The target is a bacterial HPr protein, the phosphocarrier component of the sugar phosphotransferase system (PTS), or a domain of it.

Target sequence: MTTEKILLASVNDVKDFVSAVTTANCDIDIAADRYVIDAKSIMGIFSLDLSKPLELRINSSDANEVDAVRQKISKFIIKD

Starting nanobody, numbered sequentially along its chain: EVQLVESGGGLVQAGGSLRLSCVASGIITDDNVLAWYRQPPGNERDWVATIWQDETSYADSVKGRFTVSRDNAKNTLYLQMNSLEPEDTATYYCWDANRRIWGQGTLVTVSS

A model of the two together, with the target as the first chain:
């Protein structure tokens, strides 16, 4: 399981994000506070507090698959 | 500047019903992502329900008892709360994700 820190700053960001992750074959989750939801569920994401950074969880042991997901959502990743 | 104003809260017996309203001072369309949250006394704010277009989603704790809806002509979001339990006691807030604004809240108290 690989984690990334993301920010979905607008409703349009959420729409673009879900479109990107839906093409992935692996399970992808988002953790926010005490909630864990399916990252491919647009209604699940809309139910989170989007004013805060979110934890993306890529549930794959295949590095190529993880990298493919990471590239698709790279514009949402927060770099510390 | 758009404001959200909740109303309809109050004291109700367990098993009872309440309908909350959230009136926006601006236009609401189907593309608005609108939600209800609640904050129990001394606890964190919890998600309750979300509506976008014709899609709705609910927290497990309220499924089958609460219904979110909206009337775009009135710029109003509703929460119908049935079969209320003491654990539903909280301040209820509406949220507009497009504008990133919260209402000020309406208190719901459910007595046993």
């Amino acid at each position: 399981m690989t984690t990334e820190k993301i920010l979905l700053a607008s409703v349009n960001d959420v729409k673009d994000f879900v479109s990107a992750v839906t093409t992935a074959n692996c399970d992808i989750d988002i953790a926010a506070d005490r909630y864990v939801i399916d990252a491919k569920s647009i209604m699940g994401i809309f139910s989170l507090d989007l004013s805060k950074p979110l934890e993306l969880r890529i549930n794959s042991s295949d590095a190529n698959e993880v990298d493919a997901v990471r590239q698709k959502i790279s514009k949402f990743i927060i770099k510390d | 500047e758009v404001q959200l104003v909740e109303s309809g809260g109050g004291l109700v017996q367990a098993g009872g019903s309440l309908r909350l309203s959230c009136v926006a001072s601006g236009i609401i369309t189907d593309d608005n992502v609108l939600a209800w949250y609640r904050q129990p006394p001394g606890n964190e704010r919890d998600w309750v329900a979300t509506i976008w277009q014709d899609e709705t989603s609910y927290a497990d704790s309220v499924k089958g008892r609460f219904t979110v809806s909206r009337d775009n002509a009135k710029n109003t979001l509703y929460l119908q709360m049935n079969s209320l339990e003491p654990e539903d006691t909280a301040t209820y807030y509406c949220w507009d994700a497009n504008r990133r604004i919260w209402g000020q809240g309406t208190l719901v108290t459910v007595s046993s």

Every structure and outcome here comes from computation, and no affinity has been measured.

## Variant 1: position 98

The binder's N98, in CDR3, only grazes the target's V11. What does N to D at position 98 do?

Computed binding goes down, and the starting design remains the incumbent. The model finds no reliable placement for the variant. Aspartate is about the size of asparagine, so the likely cost is a charge beside a nonpolar valine.

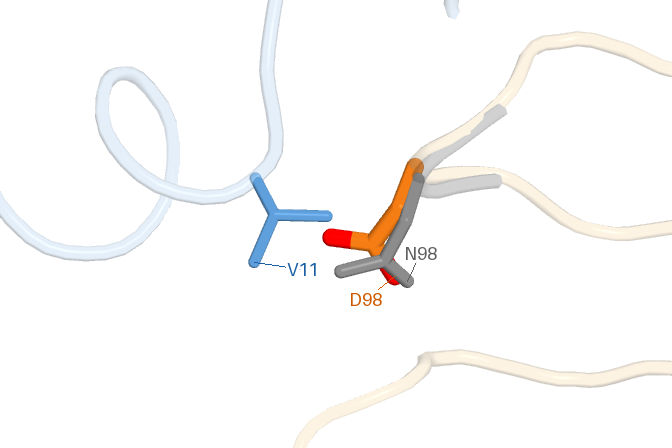
N to D at position 98 near the target's V11, laid onto the earlier pose, with the old side chain gray, the new one orange and target residues blue. Each close-up shows one of several predicted models, with close polar atoms joined by dashes; the text counts only contacts that most of the models share.

## Variant 2: positions 57 and 98

In CDR2, S57 rests against the target's M43. What if S to F at position 57 accompanies N to D at position 98, beside the target's V11?

This variant ranks far lower, again without a dependable pose. The drop exceeds that for D98 alone, suggesting that phenylalanine adds harm, perhaps through the width of its rigid ring.

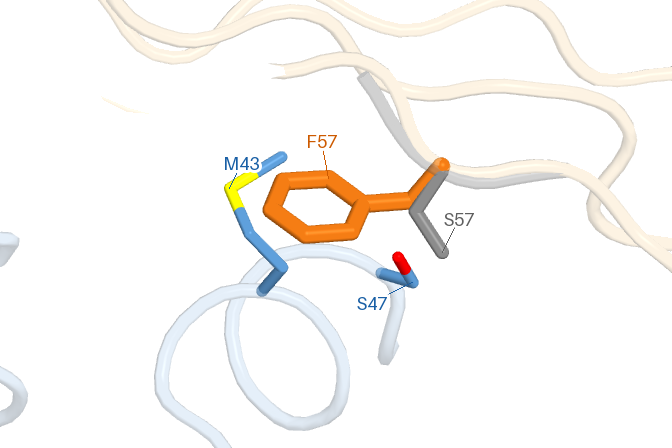
S to F at position 57, laid onto the earlier pose, with the target's M43 and S47.

## Variant 3: positions 56 and 100

The binder's T56 brushes the target's M43, and R100 hydrogen-bonds to the backbone of the target's A9. How do T to K at position 56 and R to K at position 100 fare?

The variant is predicted to bind more tightly and becomes the incumbent, carrying both lysines forward. K56 still only brushes M43, and K100 keeps the bond to A9. These contacts do not explain the gain, and neither mutation can be credited alone.

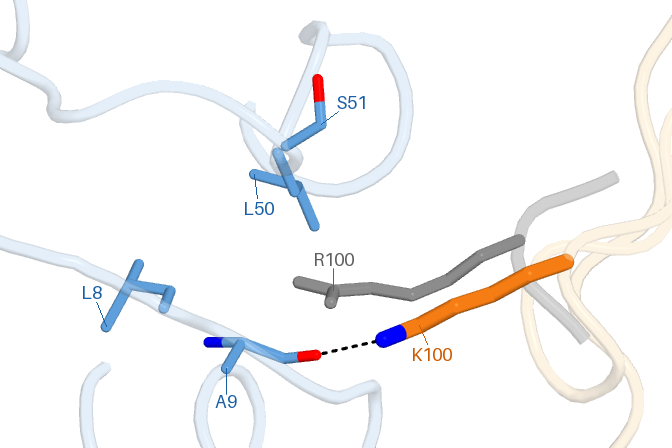
R to K at position 100, with the target's L8, A9, L50 and S51.

## Variant 4: positions 52, 55 and 98

The binder's W52 lies against the target's I42, M43 and F46, while E55 touches M43 and N98 now presses on V11. What follows from W to M at position 52, E to D at position 55 and N to R at position 98?

By the model, binding is much less likely, and no clear pose emerges. Losing the broad tryptophan ring from a hydrophobic patch is a plausible cause, though the shorter acid and the new charge near V11 may contribute.

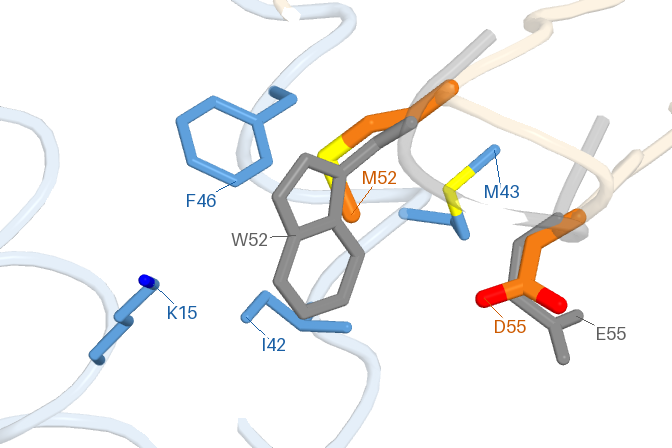
W to M at position 52 and E to D at position 55, with the target's K15, I42, M43 and F46.

## Variant 5: positions 33 and 57

In CDR1, V33 nestles against the target's V11 and F46. The incumbent's S57 hydrogen-bonds to the target's S47. What happens with V to A at position 33 and S to F at position 57?

Computed binding falls sharply, and the placement becomes uncertain. Alanine may leave a hollow at the interface, while phenylalanine cannot make the serine's hydrogen bond. Either could be responsible.

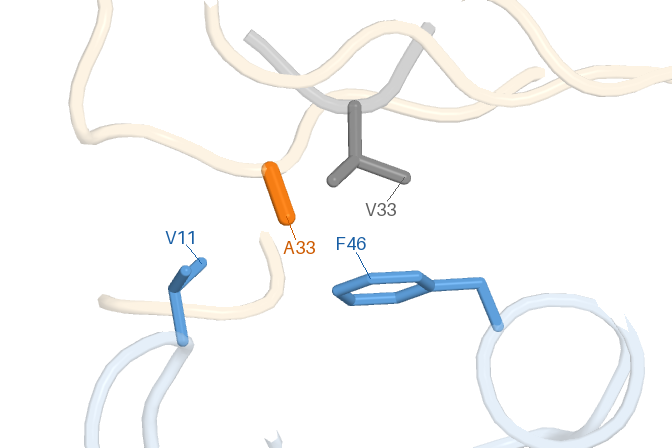
V to A at position 33, with the target's V11 and F46.

## Variant 6: positions 31 and 98

The binder's D31 forms a salt bridge with the target's K15, and N98 contacts the target's V11. What is the effect of D to N at position 31 with N to W at position 98?

The pair is predicted to bind far more weakly, with no trustworthy pose. Asparagine lacks the charge a salt bridge needs, and tryptophan may crowd V11. Their effects cannot be separated here.

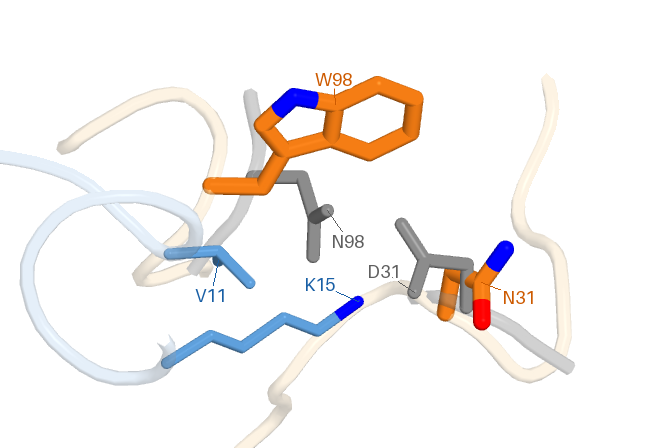
N to W at position 98 and D to N at position 31, with the target's V11 and K15.

## Variant 7: positions 50, 55 and 57

The binder's T50 and E55 both touch the target's M43, while T50 and S57 hydrogen-bond to the target's S47. Where does a variant rank with T to L at position 50, E to L at position 55 and S to A at position 57?

It ranks much lower, and the model cannot settle on a placement. Both hydroxyls that bonded to S47 are gone, but a poor fit for either leucine could also explain the result.

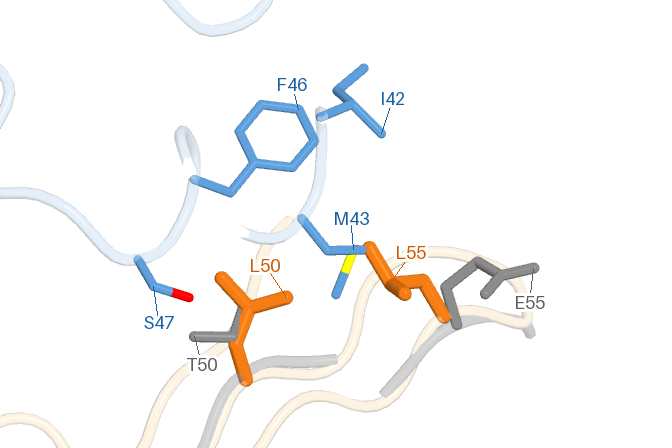
T to L at position 50 and E to L at position 55, laid onto the earlier pose, with the target's I42, M43, F46 and S47.

## Variant 8: positions 51 and 98

The binder's I51 has no lasting contact with the target, whereas N98 meets the target's V11. What comes of I to V at position 51 and N to L at position 98?

The model rates binding far less likely and offers no firm pose. Leucine might seem a natural partner for valine, but asparagine's polar group may help shape CDR3. Shortening I51 could also disturb the nanobody's own packing.

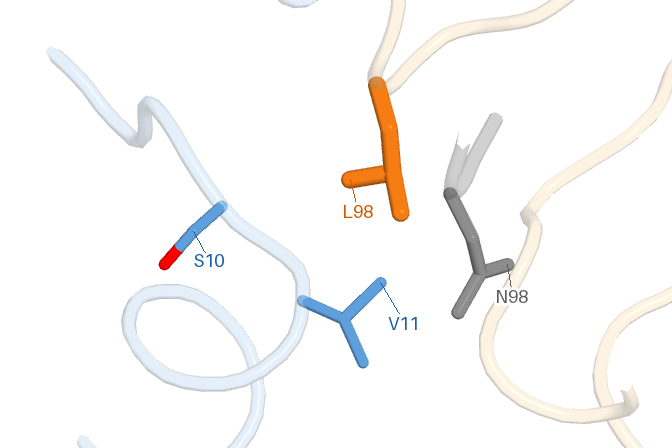
N to L at position 98, with the target's S10 and V11.

## Variant 9: position 31

The binder's D31 pairs with the target's positively charged K15. How does D to W at position 31 affect binding?

Computed binding goes down steeply, leaving no reliable pose. This single mutation shows that the position matters, probably because a large neutral ring cannot replace the charge pairing.

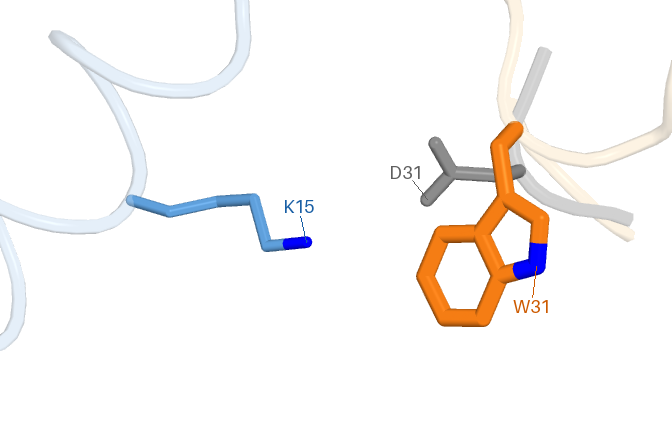
D to W at position 31, with the target's K15.

## Variant 10: position 97

In CDR3, A97 just reaches the target's V11. What does A to M at position 97 do?

The variant is predicted to bind much more tightly and takes over as the incumbent. M97 packs against the target's V11, F46 and L50. Its long, flexible, nonpolar side chain appears to fill space that alanine leaves empty, covering more hydrophobic surface.

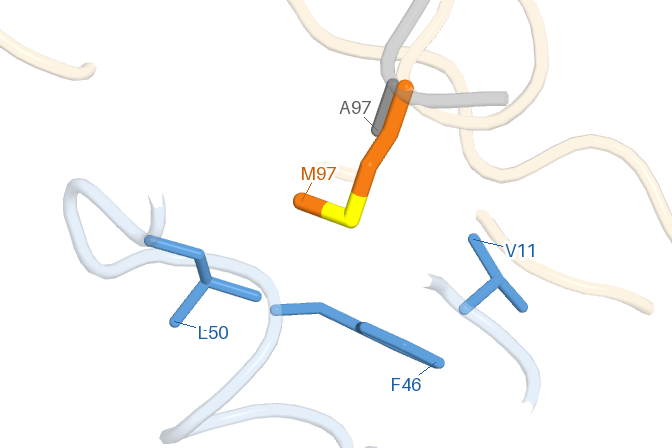
A to M at position 97, with the target's V11, F46 and L50.

## Variant 11: positions 52 and 56

The binder's W52 now spans the target's K15, I42, M43 and F46, while K56 skims M43. What results from W to E at position 52 and K to L at position 56?

This variant ranks far below the incumbent and has no convincing pose. Glutamate could in principle pair with K15, but it puts a charge on a largely oily patch and gives up the ring. That is the likelier cause, although L56 is not tested alone.

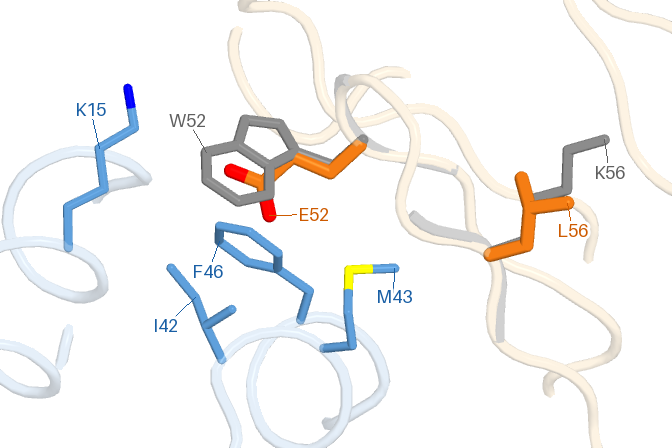
W to E at position 52 and K to L at position 56, laid onto the earlier pose, with the target's K15, I42, M43 and F46.

## Variant 12: position 100

The binder's K100 hydrogen-bonds to the backbone of the target's A9. What happens with K to P at position 100?

Binding becomes much less likely, by the model. P100 makes no steady contact with the target, and a new contact between the binder's M97 and the target's S10 does not compensate. Unlike lysine or arginine, proline cannot donate a hydrogen bond, and it may also bend the loop unfavorably.

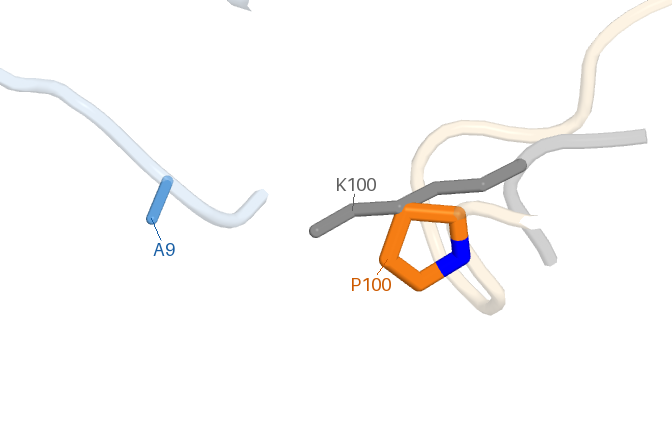
K to P at position 100, with the target's A9.

## Variant 13: positions 57 and 97

The incumbent's S57 only lightly touches the target's M43 and S47, and M97 sits against V11, F46 and L50. How do S to I at position 57 and M to Y at position 97 compare?

Computed binding is about unchanged, so the incumbent stays. I57 packs against M43. Y97 keeps F46 and L50, loses V11, and hydrogen-bonds to the target's backbone at F46 and L48. The binder's T50 shifts from M43 to F46, also bonding to its backbone. Gains and losses may cancel, and position 97 seems to accept more than one large side chain.

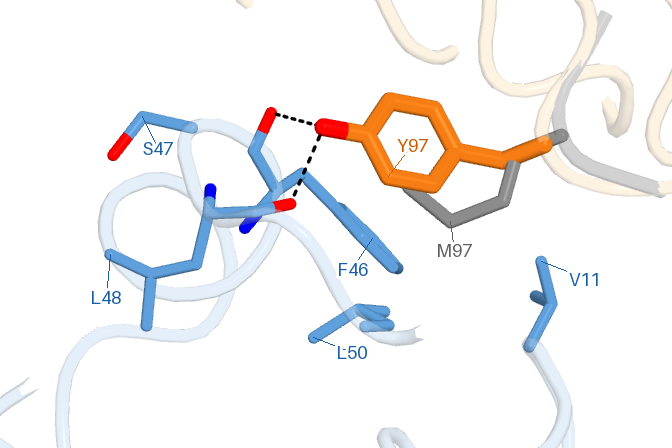
M to Y at position 97, with the target's V11, F46, S47, L48 and L50.

## Variant 14: position 33

The binder's V33 contacts the target's V11 and F46. What is the effect of V to Y at position 33?

The variant is predicted to bind far more weakly, and its placement is unresolved. Tyrosine is probably too large for the space valine occupies and holds the surfaces apart.

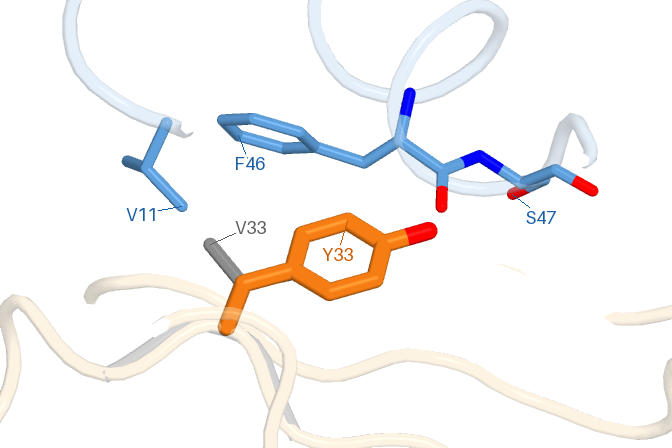
V to Y at position 33, laid onto the earlier pose, with the target's V11, F46 and S47.

## Variant 15: position 33

With the binder's V33 against the target's V11 and F46, what does V to I at position 33 do?

It ranks much lower. I33 still touches both residues, so the contacts do not account for the drop. The site may be so snug that even one extra carbon disturbs the packing nearby.

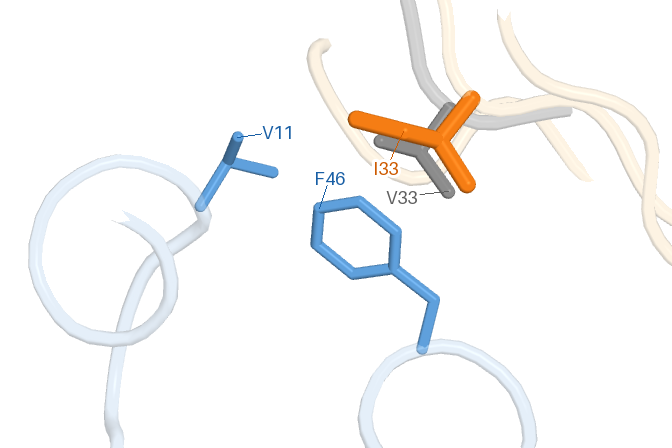
V to I at position 33, with the target's V11 and F46.

## Variant 16: positions 33, 52 and 100

The binder's V33 meets the target's V11 and F46, W52 covers K15, I42, M43 and F46, and K100 bonds to A9. What follows from V to A at position 33, W to L at position 52 and K to R at position 100?

Computed binding drops a long way, with no dependable pose. Arginine makes the A9 bond in the starting design, so suspicion falls mainly on the smaller side chains at 33 and 52, which together strip packing from F46.

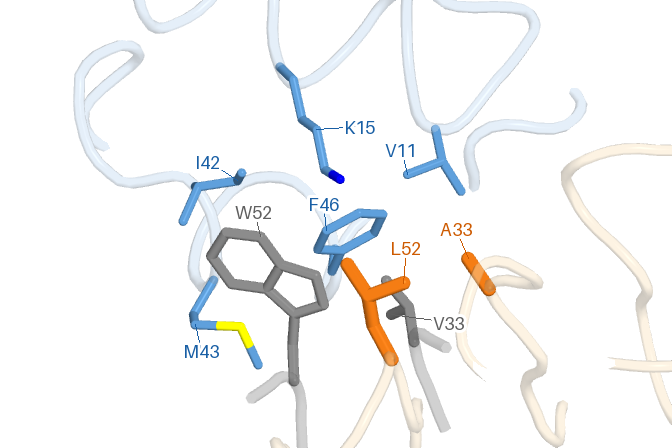
W to L at position 52 and V to A at position 33, with the target's V11, K15, I42, M43 and F46.

## Variant 17: position 31

The binder's D31 holds its salt bridge to the target's K15. How does D to P at position 31 fare?

The model finds binding much less likely and cannot place the variant with confidence. Proline may distort CDR1, but the simplest explanation, shared with asparagine and tryptophan here, is the missing negative charge.

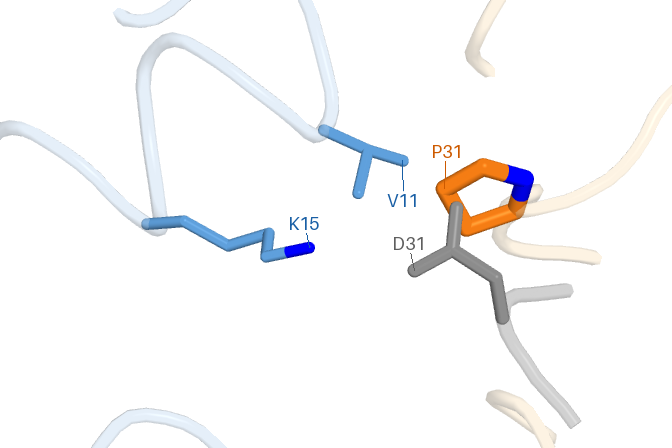
D to P at position 31, with the target's V11 and K15.

## Variant 18: positions 32, 50 and 57

The binder's N32 has no steady target contact, T50 leans on the target's M43, and S57 grazes M43 and S47. What comes of N to T at position 32, T to V at position 50 and S to L at position 57?

The variant is predicted to bind more tightly and becomes the incumbent with all three mutations. T32 still makes no steady contact, V50 lightly touches M43 and F46, and L57 packs against M43. A more nonpolar surface around that methionine may help, though no mutation is isolated.

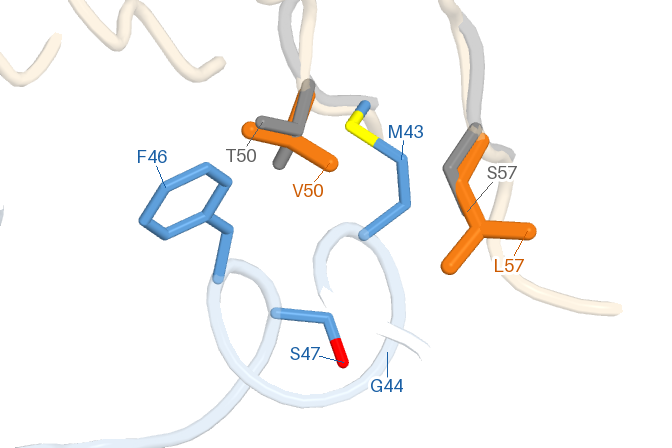
S to L at position 57 and T to V at position 50, with the target's M43, G44, F46 and S47.

## The resulting design

Variant 18 is the best overall, ranking far above the start with a confidently predicted interface. It carries the mutations to T32, V50, K56, L57, M97 and K100.

Final sequence: EVQLVESGGGLVQAGGSLRLSCVASGIITDDTVLAWYRQPPGNERDWVAVIWQDEKLYADSVKGRFTVSRDNAKNTLYLQMNSLEPEDTATYYCWDMNRKIWGQGTLVTVSS

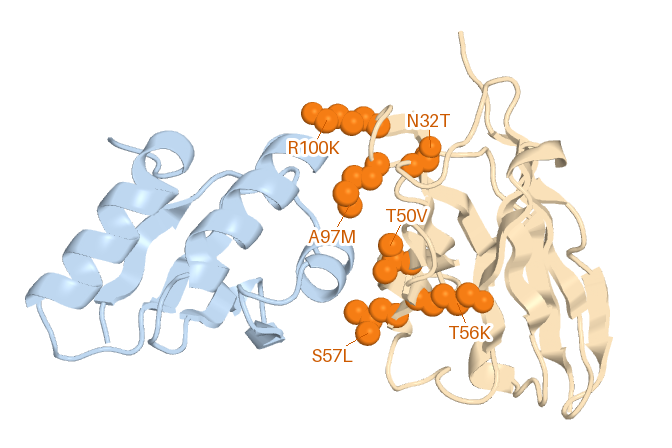
The whole final complex, with the target pale blue, the binder pale orange and the side chains that differ from the start as orange spheres.

## What this target wants

The predictions favor close nonpolar packing on the target's V11, I42, M43, F46 and L50. The clearest gain comes from a long hydrophobic side chain at binder position 97, where methionine works and tyrosine appears tolerated. Position 33 prefers valine, with even isoleucine ranking much lower. Tryptophan at 52 covers the neighboring patch, and every variant replacing it ranks far lower, though always alongside other mutations. Near the target's M43, the favored design has the binder's E55 and L57, with its framework W47 against the target's S47.

Polar contacts flank this core. The model favors an acid at binder position 31 for the target's K15, and a hydrogen-bond donor such as lysine at 100 for the backbone of A9. Asparagine is the safest choice at 98, where aspartate lowers computed binding on its own.

The predictions argue against removing the charge at 31, resizing 33, shrinking 52 or placing proline at 100, and, less firmly, against phenylalanine at 57.